# Variants of a nanobody against a nuclear transport factor 2 family protein

The starting design was a nanobody modelled with its CDR2 loop and neighbouring framework lying across a largely helical, acidic face of a nuclear transport factor 2 family protein from a Chloroflexota bacterium. All structures and binding effects described here came from computation, not experiment.

Target sequence: MGKISLEDRFEIIDLCSVYNYTVDQADGVGWAATFTEDGVFAGPAGQAEGREALVAFCGQLAEAFPGGMHFTDNHLFELDGDTCNHKCFLDFKVPSPDGSVASILLGYEDVIVKVDGEWLFKRRDVVSVTGYGQSLPE

Starting nanobody: QVQLQESGGGLVQAGGSLRLSCTTSGFTVSTIVLSWFRQAPGEEREFVGRIYPTGGLTRYADSVKGRFTISRDNAKNTFYLQMNSLKTEDTAVYYCAALHENSPYYYWGQGTQVTVSS

Here is the predicted structure of the unmutated complex.
Amino acid sequence: MGKISLEDRFEIIDLCSVYNYTVDQADGVGWAATFTEDGVFAGPAGQAEGREALVAFCGQLAEAFPGGMHFTDNHLFELDGDTCNHKCFLDFKVPSPDGSVASILLGYEDVIVKVDGEWLFKRRDVVSVTGYGQSLPE
Amino acid sequence: QVQLQESGGGLVQAGGSLRLSCTTSGFTVSTIVLSWFRQAPGEEREFVGRIYPTGGLTRYADSVKGRFTISRDNAKNTFYLQMNSLKTEDTAVYYCAALHENSPYYYWGQGTQVTVSS
């Protein structure tokens, strides 16, 4: 349970940014490359494990939400050696043909690991933000 | 059928520059993720940098950020690693490695030696 360095903090934020740019442009190979070889994405639309499954899932997401954009913020880090438990909020914006933009508010809970000196997602879970910014009990 | 070949390694003085090439065959280079790694004798392999299909997006290890630049020439099926302000710590065998959509693993080149003398 060590204190995260400024360098590691910014490298993980950059990882999240690359994740967002690649998935938003339907770059399945680039998106899968933000994960470890055995990385897992688990979201409301399904789970993908491993690079081949991640590439395929990215294509499915692009079909389901054309023009969707991922915005992440509110990053919290808990470092344990070469493993970082990370969480943040996701504001997933989906444009409609009429020019309006919907926001789908979600959270991420992540296990991020250092492999060959590089931080990569070992696991990213989509979580509900129910109870965040809402009056309890809902 | 898929092949990667690094070239451009050699001996260079500290503070100097060198450009490595990674020539590819059997890929559409605009659709692959290309990474550079390095390994010095007795050391673990280290990530250097990566270029993505997405708009030329790149990532770099902190140890080389601001000194190294990755680029792509689609017409020549070639990726480059421009290394500036070289330090003796940059001495290593440099490998290019590619990931494409129909493979769960990296394809690796054979490596090219870079030696930085003081």

Numbering runs sequentially along each chain and follows no antibody scheme. In CDR2, Y52, P53, T54 and L57 covered target V18, Y21, Q25, D27 and G30, while R50 and R59 formed salt bridges with target E118. Framework residues F37, R45 and F47 gathered around target D116, and V33 of CDR1 and L99 of CDR3 rested on target V29 and A33. Each variant was compared with the template, the best design up to that point.

## P53→N/L57→F

Binder P53 lay against target D27, and binder L57 against target Y21. Versus the template, P53→N/L57→F was predicted to bind far worse. The complex could not be modelled reliably. Lost proline rigidity or added aromatic bulk may have disturbed CDR2, but the two effects could not be separated.

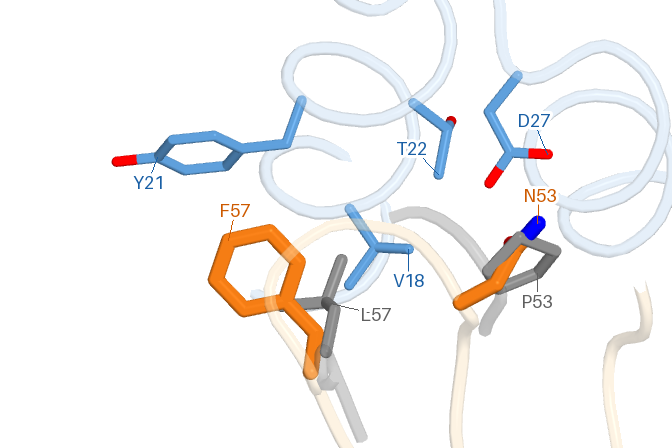
P53→N/L57→F near target V18, Y21, T22 and D27, with old side chains gray, new ones orange and target residues blue. Each close-up shows one of several predicted models, with close polar atoms joined by dashes; the text counts only contacts that most of the models share.

## G55→P

Binder G55, in CDR2, had no stable contact with the target. The modelled interaction benefited from G55→P, and this variant became the template. Proline made no stable contact either, and binder R59 lost its packing against target V18. The contacts did not explain the gain, though proline may have stiffened the loop in a useful shape.

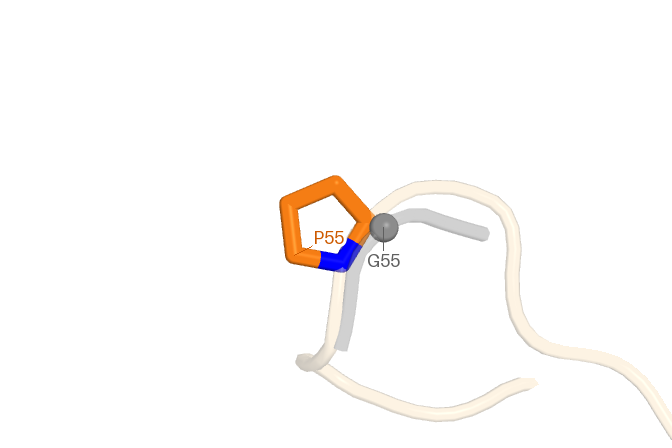
G55→P, with no target residue near enough to be drawn.

## V33→W

Tryptophan replaced binder V33, which touched target V29 and A33. Predicted binding weakened relative to the template. The nanobody adopted a different pose, with W33 against target V94, P95, S96 and A102, suggesting that the indole was too large for the original site.

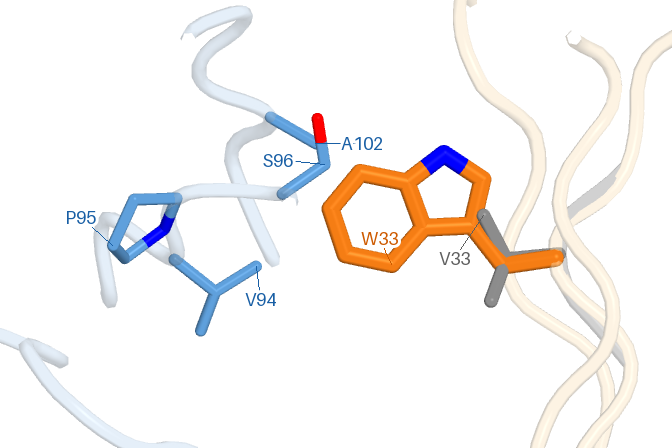
V33→W near target V94, P95, S96 and A102, with the old binder superimposed on the new pose.

## L57→N

In the template, binder L57 contacted target V18 and Y21. L57→N was predicted to bind much less well, and no dependable pose emerged. A polar amide was probably a poor substitute for leucine on this hydrophobic patch.

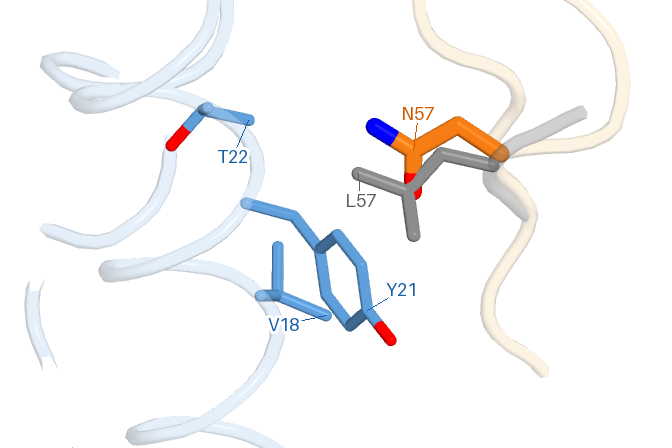
L57→N overlaid on the template pose, near target V18, Y21 and T22.

## R50→L

Binder R50 formed a salt bridge with target E118. The computed interaction suffered greatly with R50→L, and the nanobody's placement became uncertain. Leucine cannot pair with a carboxylate, which likely accounted for the loss.

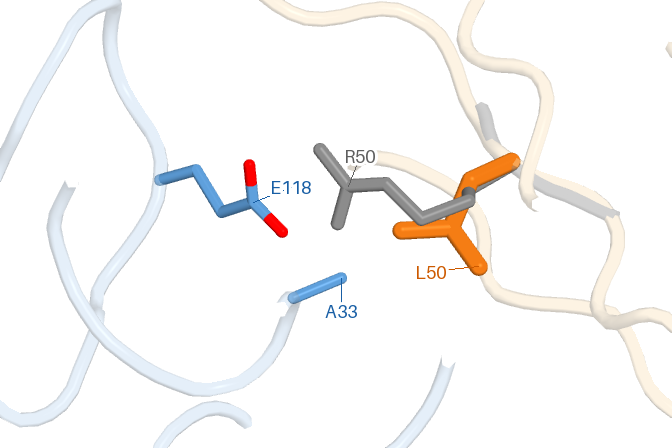
R50→L overlaid on the template pose, near target A33 and E118.

## H100→R

Arginine replaced binder H100, a CDR3 residue that only grazed target V29. Predicted binding improved, and the change was carried forward. R100 remained just as peripheral, but binder E101 gained contact with target V29, and binder D62 ceased to press against target E7. These shifts, or added positive charge near an acidic target, may have helped.

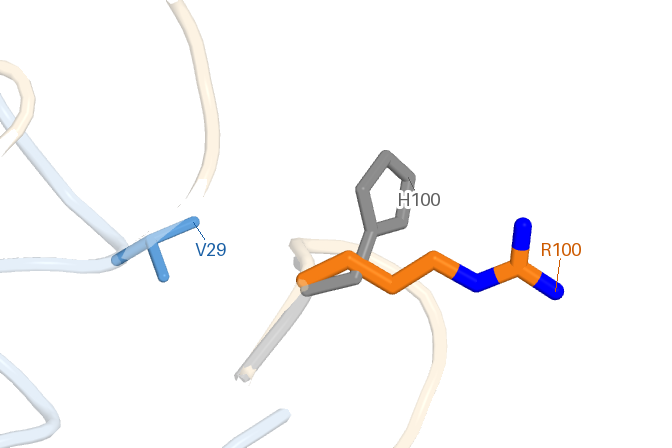
H100→R beside target V29.

## P53→H/R59→V

Binder P53 rested on target D27. Binder R59 hydrogen-bonded to the target backbone at E11 and W119, touched target L15 and paired with target E118. Against the template, P53→H/R59→V was predicted to bind far worse and gave no trustworthy pose. Valine could not reproduce arginine's polar network, a plausible cause, although histidine may also have contributed.

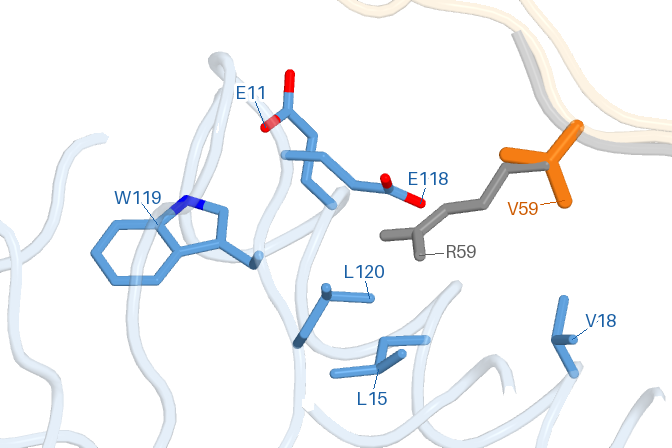
R59→V overlaid on the template pose, near target E11, L15, E118 and W119.

## Y52→Q

Binder Y52 lay over target V18 and G30. The predicted interaction suffered severely with Y52→Q, leaving the binding mode unresolved. Flexible glutamine probably could not replace a flat ring on this surface.

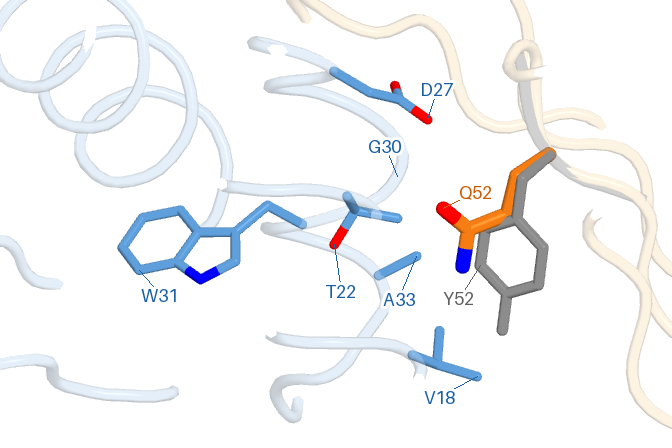
Y52→Q overlaid on the template pose, among target residues including V18, G30 and W31.

## Y52→H

Histidine then took the place of the same tyrosine over target V18 and G30. Computed binding was much weaker than the template's, with no reliable pose. Aromatic character alone appeared insufficient, as histidine, like glutamine, offers less hydrophobic surface than tyrosine.

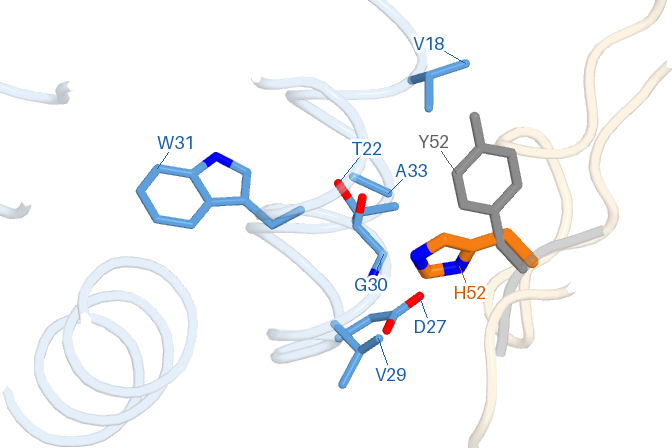
Y52→H overlaid on the template pose, among target residues including V18, V29 and G30.

## Y106→W

Binder Y106, in CDR3, made only glancing contact with target R51. Versus the template, Y106→W was predicted to bind worse. Tryptophan engaged that arginine no better, and binder F37 lost contact with target D116, so the larger ring may have nudged the nanobody without adding anything useful.

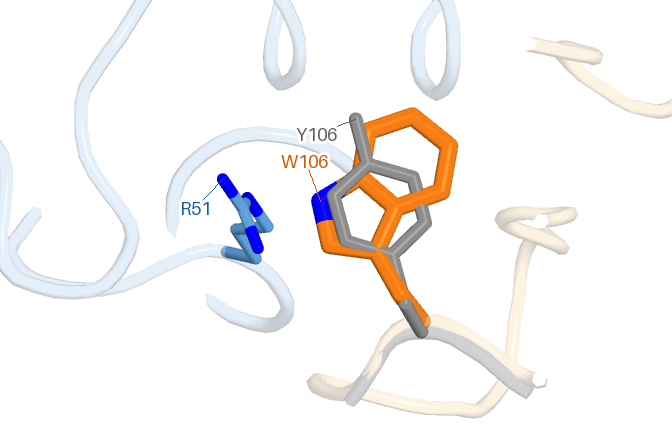
Y106→W beside target R51.

## P104→Y

Binder P104, also in CDR3, sat against target E52. The modelled interaction suffered heavily with P104→Y. Tyrosine merely brushed target E37 and R51, and binder L99 parted from target A33. Proline had probably provided both a compact contact and a loop shape that positioned L99.

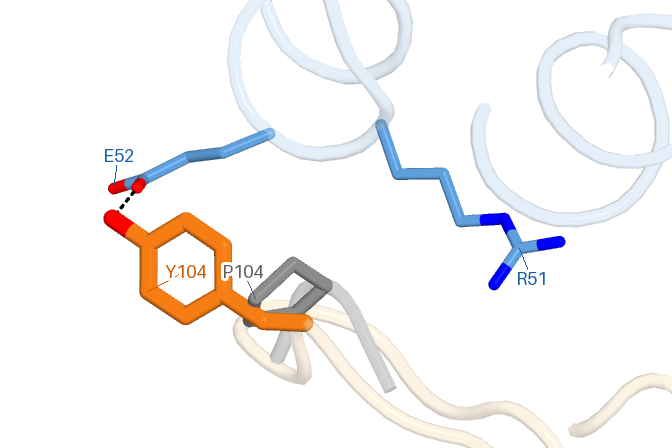
P104→Y near target R51 and E52.

## T54→I

Isoleucine replaced binder T54, which touched target Q25 and held target D27 through backbone and side-chain hydrogen bonding. Predicted binding fell sharply. I54 contacted target T22, Q25 and D27 but made no hydrogen bonds. Binder R59 also lost its bond to the target E11 backbone, and binder L99 its contact with target V29. Nonpolar packing apparently could not compensate for the missing hydroxyl.

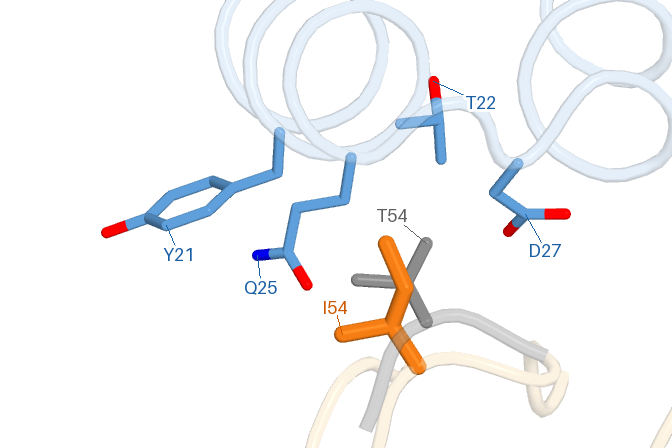
T54→I near target Y21, T22, Q25 and D27.

## R50→Y

Binder R50, the partner of target E118, was next changed to tyrosine. This variant was predicted to bind far worse than the template and could not be placed with confidence. Together with R50→L, it suggested that the site needed positive charge, for which a hydrogen-bonding ring was no substitute.

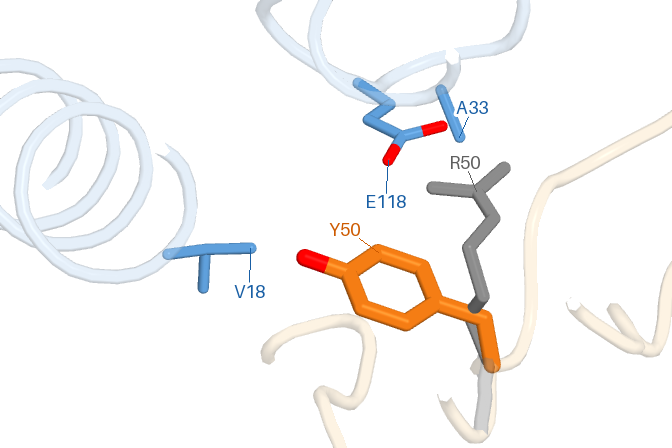
R50→Y overlaid on the template pose, near target V18, A33 and E118.

## R100→T/Y106→D

Binder R100 and Y106 scarcely reached target V29 and R51, respectively. The computed interaction benefited from R100→T/Y106→D, and both changes entered the template. T100 stayed marginal and binder E101 lost contact with target V29 and V55, but D106 formed a salt bridge with target R51. That charge pair was a likely source of the gain, although neither change was tested alone.

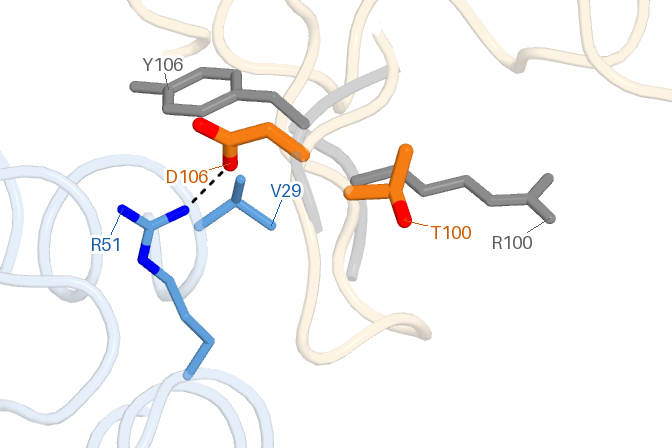
R100→T/Y106→D near target V29 and R51.

## T54→F/D106→I

These changes replaced binder T54, hydrogen-bonded to target D27, and binder D106, paired with target R51. Predicted binding was greatly weakened, and no credible pose was found. Neither hydrophobic replacement could supply the original polar side-chain interaction, so either or both may have been responsible.

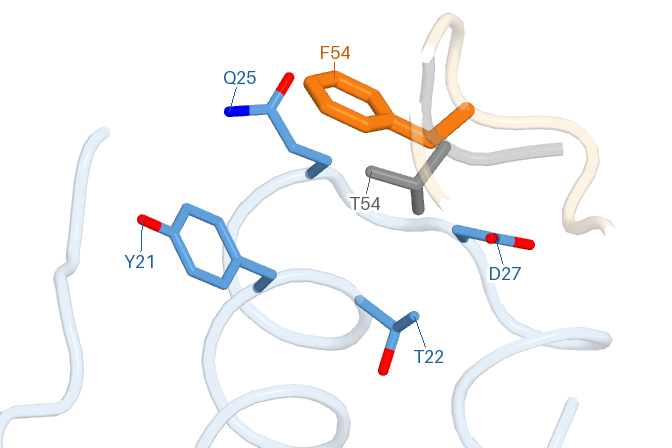
T54→F near target Y21, T22, Q25 and D27.

## T31→K/L99→E

Binder T31, in CDR1, skimmed target V29, while binder L99 contacted target V29, A33 and R51. T31→K/L99→E was predicted to bind about as well as the template, which was retained. K31 stayed peripheral, and E99 gave up target V29 and A33 while forming a salt bridge with target R51. Binder P53, E101 and S103 gained contacts with target V29, V55 and R51, respectively. The gains may have roughly offset the lost hydrophobic packing.

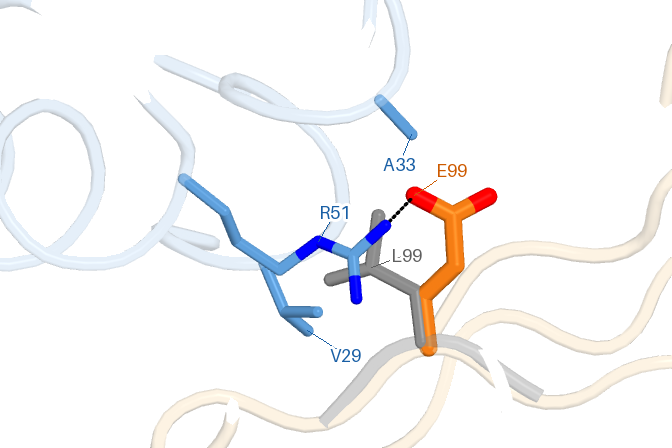
L99→E near target V29, A33 and R51.

## The resulting design and the target's preferences

The best design overall carried G55→P/H100→T/Y106→D and was predicted to bind far better than the start, with a confidently modelled interface.

Final nanobody: QVQLQESGGGLVQAGGSLRLSCTTSGFTVSTIVLSWFRQAPGEEREFVGRIYPTPGLTRYADSVKGRFTISRDNAKNTFYLQMNSLKTEDTAVYYCAALTENSPYDYWGQGTQVTVSS

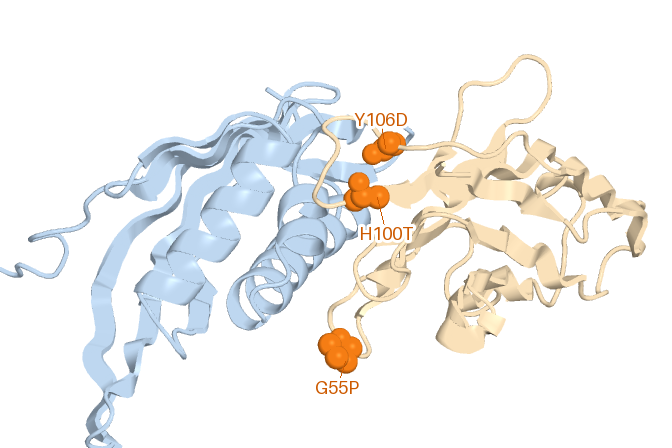
The final complex, with the target pale blue, the binder pale orange and side chains that differ from the start as orange spheres.

The predictions favored an interface carried by CDR2: arginines at binder positions 50 and 59 facing target E118, a large ring at 52 over target V18 and G30, a small hydrogen-bonding residue at 54 beside target D27, and leucine at 57 against target V18 and Y21. Proline was preferred to glycine at binder position 55, perhaps for rigidity. Binder P53 and R59 were changed only in combinations, and the framework contacts with target D116 were never varied, so their individual importance remained less certain.

In CDR3, the models favored proline at 104 and a design with an acidic side chain at 106, within reach of target R51. Placing an acid at binder position 99, alongside T31→K, brought no net gain. The predictions argued against tryptophan at binder positions 33 and 106, smaller polar residues at 52, a polar amide at 57, and replacements that stripped target D27 or E118 of a hydrogen-bonding or charged partner.